Nanobody design against a streptococcal NAD(P)-binding protein

The starting design is a nanobody that sits with its CDR loops and part of its framework against an NAD(P)-binding domain-containing protein from Streptococcus. All structures and binding outcomes here are computed, and none is measured. Residues are numbered sequentially along each chain, without an antibody numbering scheme.

Target: MKIKRLIFISSVGSLNEVTQPFSRIALAAFKKLNPGYIEMHQRLVKVIESSDFDYTIIRPGSLINADKIAYSITHRDEPFKGLFVSRKSVADFVVNIIKSPNSYIQENIGLAE

Starting design: EVQLVESGGGLVQAGGSLRLSCAASGFTFPIKKTYWYRQAPGKEREWVAAITSRGITSYADSVKGRFTISRDNSKNTVYLQMNSLKPEDTAVYYCNVLTVSDDGTVTSYWGQGTQVTVSS

Backbone model:
């Protein structure tokens, strides 16, 4: 099998997965300040998920610059958990996928603490 | 017309086993991936396991080594073998399938759920 491995960093909110009231307010504010950003990710996610690639889509929460590596994972059809995630945490998750390439095949993963 | 029917739930003692089934019918596009989710009382739905159309399996950490997902294509049925059950496994278990149509539309379908109760 010669299927190409794809890791794509998307955004929280691209699956209508934000259900907590405070988080919905924060997402609405983000959309107002960044018109079209979530919609662009929704279109890209559709293209990727319709493919036969061995993809992993990562939907990080609000990125922060912190040394802490800490996060929880939510799957495609779970409510998104958390609000913030460090850039180091996202990098750590990507490295873990590279080390275990059969992990998270055709998964769309929310990542936050 | 599209149907997902879970079965095999019930009451079982801690340490026991159950096998859940998810029978699929009425789909016009191939099923790309099948998931098991569960929802315990007062908690949000959580992912348990998944199997791709190519047979690649994955599991939540809380169930690894105890649960096994498998597929029988001749019956359009996905199974979840649950061994070494614990009271914290008590939940309604849902199957969920992901399909992709010819125009690239991704659609998620849910069953009605089957109750699993593990007594101590």
């Amino acid at each position: 099998m010669k299927i190409k491995r794809l890791i794509f960093i998307s955004s929280v909110g691209s699956l209508n997965e934000v259900t907590q009231p405070f988080s919905r307010i924060a997402l609405a504010a983000f959309k107002k300040l960044n018109p079209g950003y979530i919609e662009m990710h929704q279109r890209l996610v559709k293209v990727i998920e319709s493919s036969d690639f061995d993809y992993t889509i990562i939907r990080p929460g609000s990125l922060i610059n912190a040394d802490k590596i800490a996060y929880s994972i939510t799957h495609r059809d779970e409510p998104f958990k958390g609000l913030f995630v460090s850039r180091k945490s996202v990098a750590d998750f990507v490295v873990n996928i590279i080390k275990s390439p059969n992990s998270y095949i055709q998964e769309n993963i929310g990542l936050a603490e | 017309e599209v149907q997902l029917v879970e079965s095999g739930g019930g009451l079982v003692q801690a340490g026991g086993s159950l096998r859940l089934s998810c029978a699929a019918s009425g789909f016009t596009f191939p099923i790309k991936k099948t998931y098991w989710y569960r929802q315990a009382p007062g908690k949000e739905r959580e992912w348990v396991a998944a199997i791709t159309s190519r047979g690649i399996t994955s599991y939540a950490d809380s169930v690894k080594g105890r649960f096994t997902i498998s597929r029988d294509n001749s019956k359009n049925t996905v199974y979840l073998q649950m061994n070494s059950l614990k009271p914290e496994d008590t939940a309604v278990y849902y199957c969920n399938v992901l399909t992709v149509s010819d125009d690239g539309t991704v659609t998620s379908y849910w069953g009605q759920g089957t109750q699993v109760t593990v007594s101590s």

In CDR1, K32 hydrogen-bonds to the backbone of target S51, while K33 bonds to the backbone of target I105 and Q106 and forms a salt bridge with target E107. In CDR2, R54 pairs with target D54 and lies against target I3, and I56 touches target I105. In CDR3, L98, V100 and V106 rest on target R76, S50 and E49 respectively, and S108 hydrogen-bonds to target D77. Framework residues Y37, R45, W47 and W110 meet the target around H75, D77 and E78. Each step changes the running best, which is initially this design.

Step 1. Is the K33Y variant predicted to bind less well than the running best? Result: Yes, far less well. In CDR1, K33 offers a positive charge to target E107 and hydrogen bonds to the backbone of target I105 and Q106. Tyrosine is bulky and uncharged, and the variant cannot be placed reliably on the target. Losing that charge pair is a plausible cause. K33 stays.

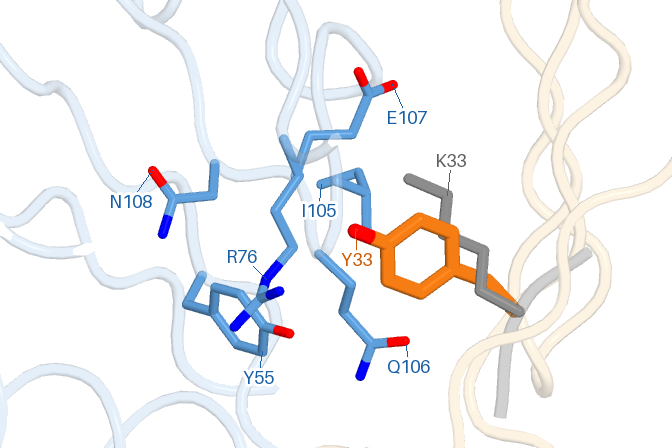
K33Y near target I105, Q106 and E107, with the old side chain gray, the new one orange and target residues blue. In every panel, a dashed line is a polar contact in that particular model; the discussion ignores those that don't recur across predictions.

Step 2. Is the T105D/S108R variant expected to keep, gain or lose binding? Result: It is likely to gain binding. In CDR3, T105 only grazes target K46, whereas D105 forms a salt bridge with it. R108 replaces the serine's hydrogen bond to target D77 with a salt bridge and close packing. Binder Y35 also gains a hydrogen bond to target E107, while some framework contacts fade. Both changes supply a complementary charge, so either could be responsible. The pair joins the running best.

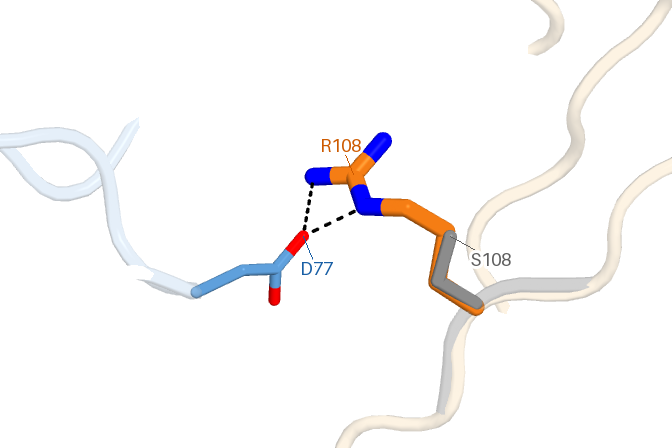
S108R beside target D77, with the old binder laid onto the new pose.

Step 3. Does D103S reduce the binder's predicted affinity? Result: No, it leaves it about as is. Aspartate and serine at this CDR3 position both merely brush target K46, which suggests that the charge here contributes little. The running best keeps D103.

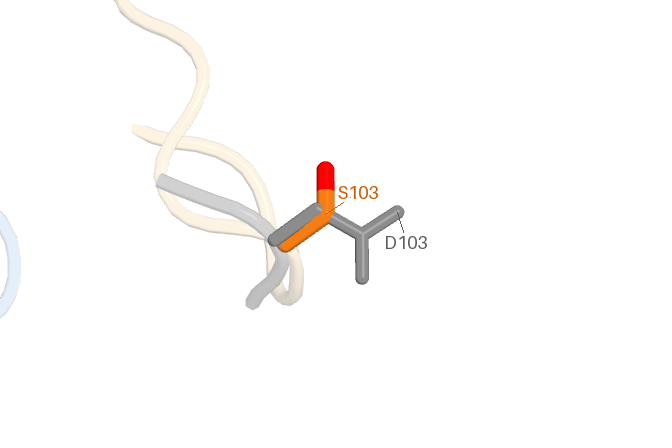
D103S, with no target residue close enough to be drawn.

Step 4. In which direction does T52D push predicted binding? Result: Steeply downward. T52 in CDR2 lies against target I105, and the variant finds no dependable pose. A charged carboxylate is probably a poor neighbour for that hydrophobic side chain, and threonine's branched shape is lost too. T52 stays.

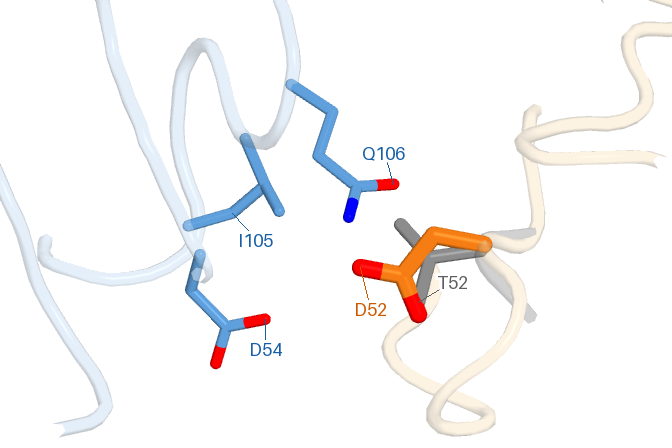
T52D near target D54, I105 and Q106, with the variant laid onto the earlier design's pose.

Step 5. Does L98T/D105Q improve modelled binding, or is it a liability? Result: It's a liability. In CDR3, L98 by now has no lasting contact with the target, and threonine makes none either. Neutral Q105 gives up the salt bridge to target K46, and binder Y35 loses its hydrogen bond to target E107. The missing charge pair is the likelier cause, though it is not tested alone. Neither change is kept.

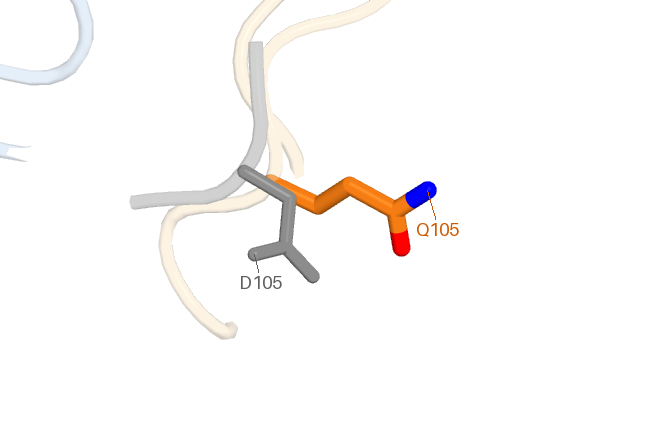
D105Q, with the old binder laid onto the new pose and no target residue near enough to be drawn.

Step 6. Is Y35V/V106F predicted to favour or disfavour binding? Result: It strongly disfavours binding. Y35 in CDR1 both leans on and hydrogen-bonds to target E107, and V106 in CDR3 fits against target E49 and R76. The variant has no reliable placement. Valine lacks tyrosine's reach and hydroxyl, and phenylalanine may crowd its neighbours, so either change could be at fault. Both are dropped.

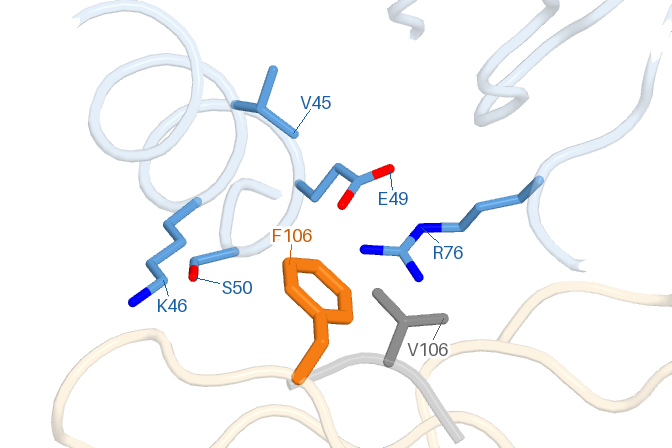
V106F among target V45, K46, E49, S50 and R76.

Step 7. Does the T52S variant bind less well than the running best in the prediction? Result: Yes, far less well. Serine keeps the hydroxyl of T52 but lacks its methyl group, and the modelled pose becomes uncertain. Taken with T52D, this suggests that threonine's shape matters, perhaps because the methyl fills space against target I105. T52 stays.

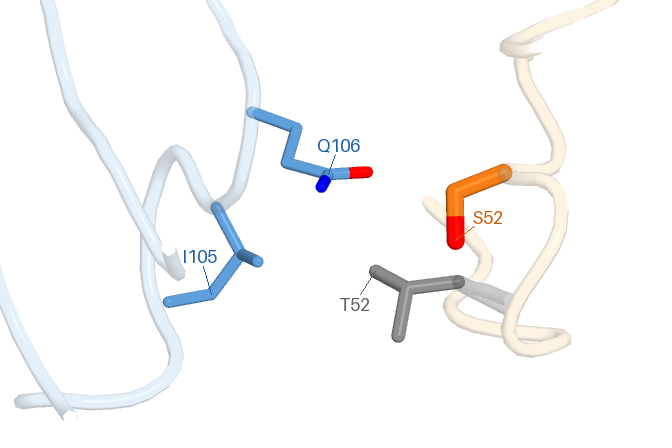
T52S beside target I105 and Q106.

Step 8. Should we expect R54K/V106I to keep, gain or lose binding? Result: It is likely to lose a great deal. R54 in CDR2 forms a salt bridge with target D54, and V106 in CDR3 touches target E49 and R76. Both changes are conservative, yet no convincing pose emerges. Lysine lacks arginine's broad, flat hydrogen-bonding group, while isoleucine adds bulk, and this step cannot separate the effects. Neither is kept.

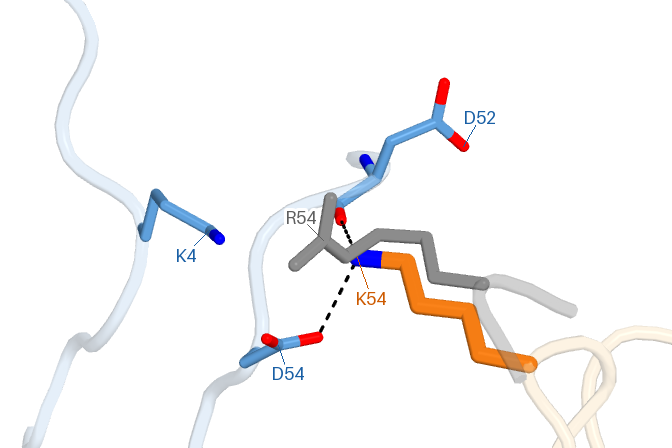
R54K near target K4, D52 and D54.

Step 9. Does L98K/R108N reduce computed affinity? Result: Yes, it reduces it. In CDR3, K98 reaches target R76 and forms a salt bridge with target D77, where leucine had no stable contact. N108 gives up the arginine's bridge to that same aspartate and only skims the surface. Binder K32 and Y35 also lose hydrogen bonds. The new bridge apparently does not make up for these losses, and the running best stands.

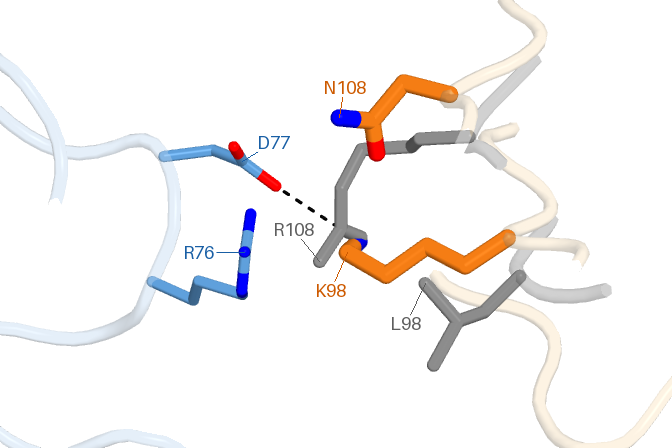
L98K/R108N near target R76 and D77, with the old binder laid onto the new pose.

Step 10. Which way does K33G/G104A push modelled binding? Result: Downward. Glycine at 33 removes the side chain that pairs with target E107 and bonds to the backbone of target I105. G104 in CDR3 has only glancing contact with target K46 and S50, and alanine could restrict the loop there. The variant's position is uncertain. A need for K33 would fit step 1, but G104A may contribute. Both are dropped.

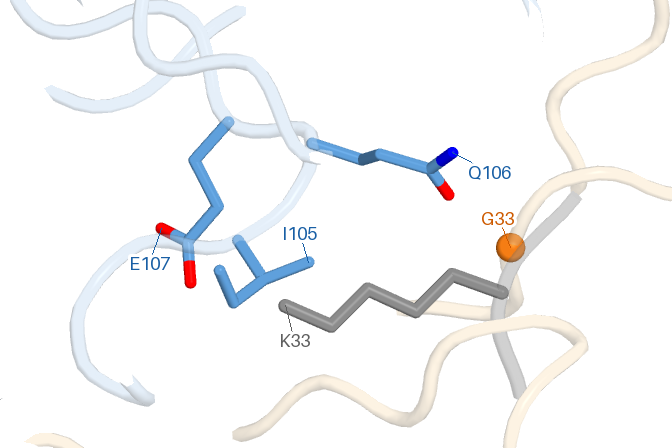
K33G near target I105, Q106 and E107.

Step 11. Is R54K/S58T predicted to improve binding, or to be a liability? Result: It's a serious liability. In CDR2, S58 makes no lasting contact, while R54 holds the salt bridge to target D54. The variant does not dock convincingly. Since R54K is shared with step 8, suspicion falls on the loss of arginine. Neither change is kept.

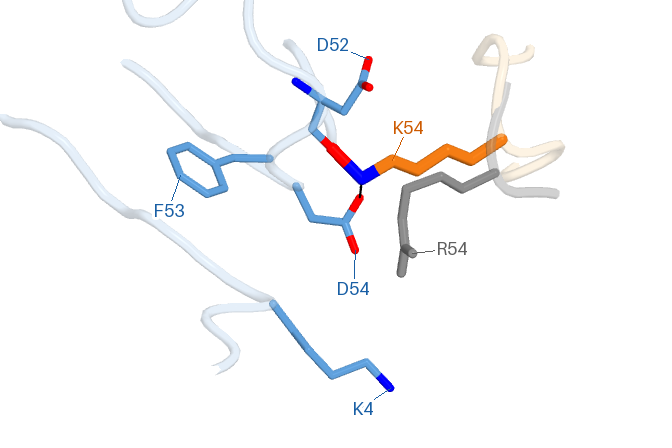
R54K near target K4, D52, F53 and D54.

Step 12. Does R54K/I56H favour or disfavour computed binding? Result: It strongly disfavours binding. Besides altering the partner of target D54, it replaces I56, which rests on target N102 and I105, with a more polar ring. No trustworthy pose results. R54K has now fared badly with several different companions, suggesting that positive charge alone is not enough here, though histidine may add its own cost. The running best stands.

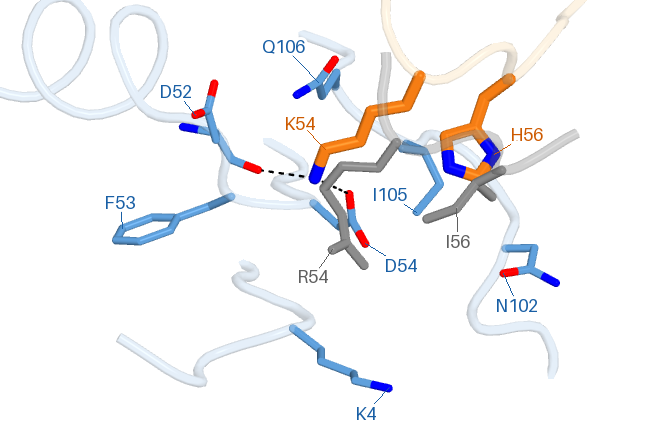
R54K/I56H near target D52, D54, N102 and I105.

Step 13. Is the S53K variant modelled to bind less well than the running best? Result: No, it binds better. Neither serine nor lysine at this CDR2 position holds a steady contact, so the contacts do not explain the gain. Longer-range attraction to nearby target D52 is one possibility. S53K is carried forward.

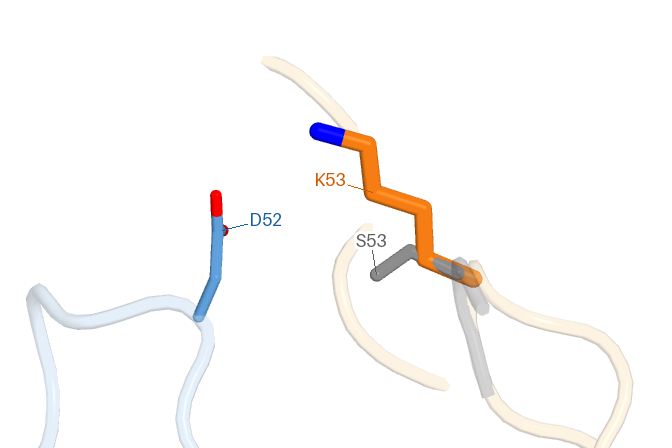
S53K near target D52.

Step 14. Is Y35N/V100E expected to keep, gain or lose binding? Result: It is likely to lose binding. N35 in CDR1 no longer reaches target E107, and E100 in CDR3 loses the valine's contact with target S50. The pose shifts, with binder K33 and T52 letting go of target I105 and framework Y37 gaining contact with target D77. Asparagine may be too short, and glutamate may be repelled by target E49 and D52. Both are dropped.

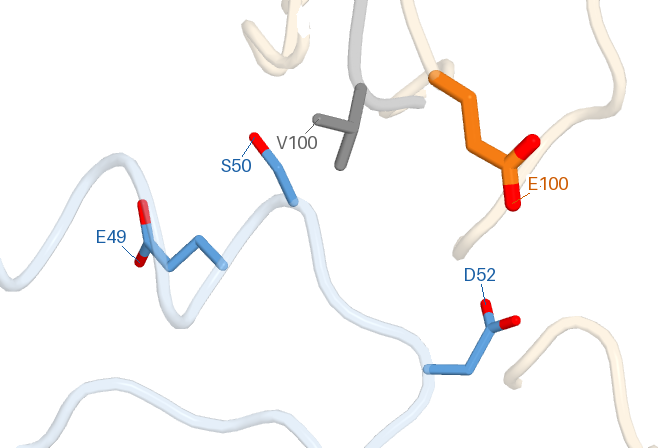
V100E near target E49, S50 and D52.

Step 15. Does R54Q/I56V reduce predicted affinity? Result: Yes, it reduces it greatly. In CDR2, glutamine cannot reproduce the salt bridge of R54 to target D54, and valine offers less surface than I56 to target N102 and I105. The variant cannot be positioned with confidence. This fits a need for arginine, although the smaller residue at 56 could matter too. Neither change is kept.

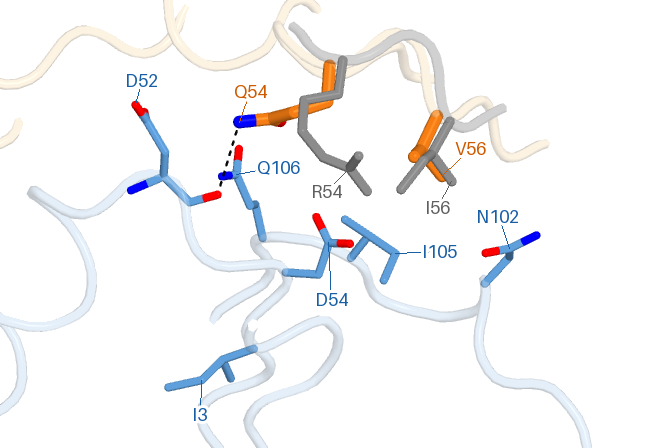
R54Q/I56V near target I3, D52, D54, N102 and I105.

Step 16. In which direction does L98K/D103S push computed binding? Result: Upward. In CDR3, K98 hydrogen-bonds to target Y55 and Q106, including the latter's backbone, where leucine had no firm contact. S103 still only brushes target K46. Binder K32 trades its earlier contacts for the backbone of target S50 and a salt bridge with target D52, which binder K53 now touches too. D103S alone was neutral on an earlier design, so L98K is the likelier source of the gain. Unlike in step 9, the lysine is accompanied by R108 and K53 and finds different partners. Both changes are carried forward.

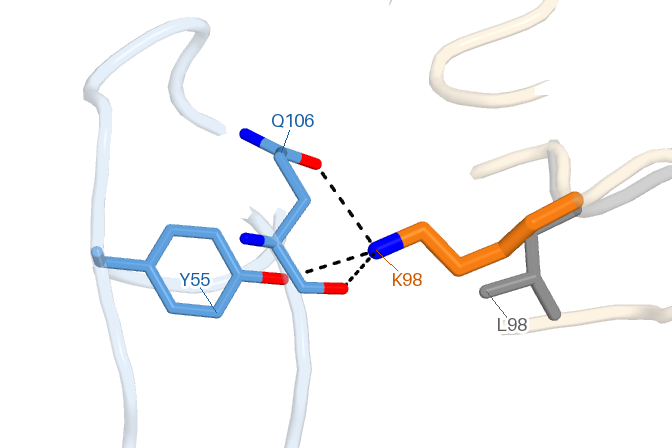
L98K beside target Y55 and Q106.

Step 17. Does K53S/G104L improve predicted binding, or is it a liability? Result: It's a major liability. Serine in CDR2 gives up the salt bridge that K53 now makes with target D52. L104 in CDR3 presses against target S50, which glycine only grazed, but binder T57, K98 and V100 lose contacts with target N102, Q106 and E49 respectively. Step 13 suggests that removing the lysine is costly, and leucine may also disturb the loop. Both are dropped.

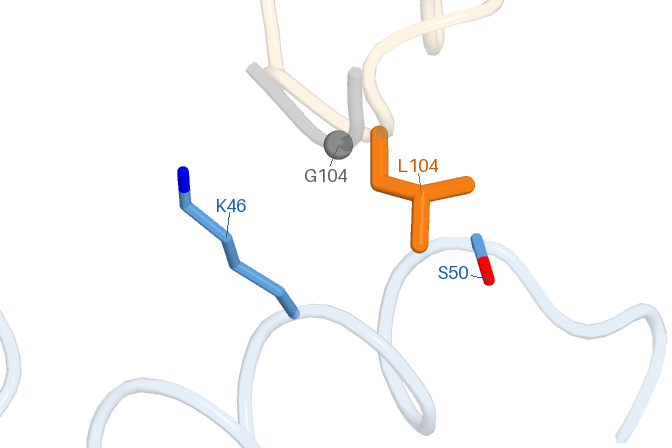
G104L near target K46 and S50.

Step 18. Is K32V/R54S expected to favour or disfavour binding? Result: It strongly disfavours binding. K32 in CDR1 bonds to the backbone of target S50 and pairs with target D52, while R54 in CDR2 pairs with target D54. Short, uncharged replacements can form neither salt bridge, and the variant has no credible pose. The acidic patch probably needs these positive partners, though their separate shares are unknown. Neither change is kept.

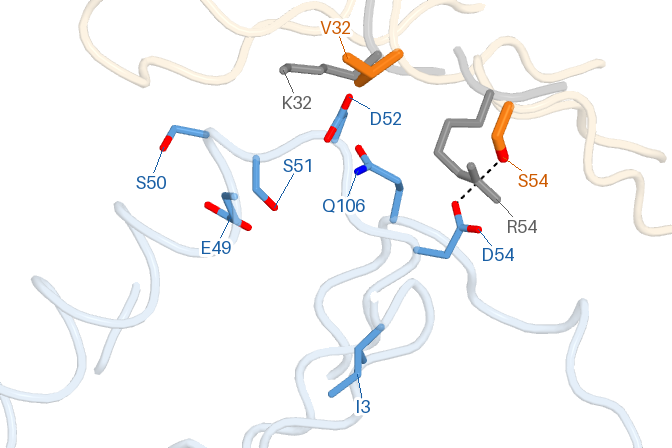
K32V/R54S near target S50, S51, D52 and D54.

The overall best is the design from step 16, carrying S53K/L98K/D103S/T105D/S108R. It is predicted to bind far better than the start, with moderate confidence in the modelled interface.

Final design: EVQLVESGGGLVQAGGSLRLSCAASGFTFPIKKTYWYRQAPGKEREWVAAITKRGITSYADSVKGRFTISRDNSKNTVYLQMNSLKPEDTAVYYCNVKTVSDSGDVTRYWGQGTQVTVSS

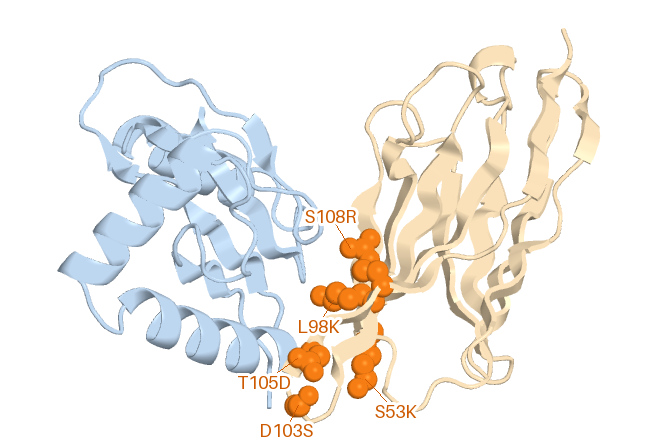
The whole final complex, with the target pale blue, the binder pale orange and side chains that differ from the start as orange spheres.

For this target, the predictions favour long, positive side chains facing its acidic residues: binder K32 and K53 at target D52, R54 at target D54, and K33 at target E107, supported by binder Y35. Every variant lacking R54 fares much worse, even with lysine in its place, although each carries a second change. In CDR3, the predictions favour acidic D105 opposite target K46 and, in the final setting, K98 bonding to target Y55 and Q106. R108 arrives in a gain shared with D105, but its bridge to target D77 is not among the final design's main contacts.

Around these charges, the predictions favour compact, branched binder residues: T52 against target I105 and, on evidence from paired changes only, I56 against target N102 and V100 and V106 around target E49. Binder position 103 accepts aspartate or serine. The predictions argue against removing the basic side chains, shortening Y35, or replacing T52 with serine or aspartate. More tentatively, they discourage an acid at binder position 100 and added bulk at 104 or 106.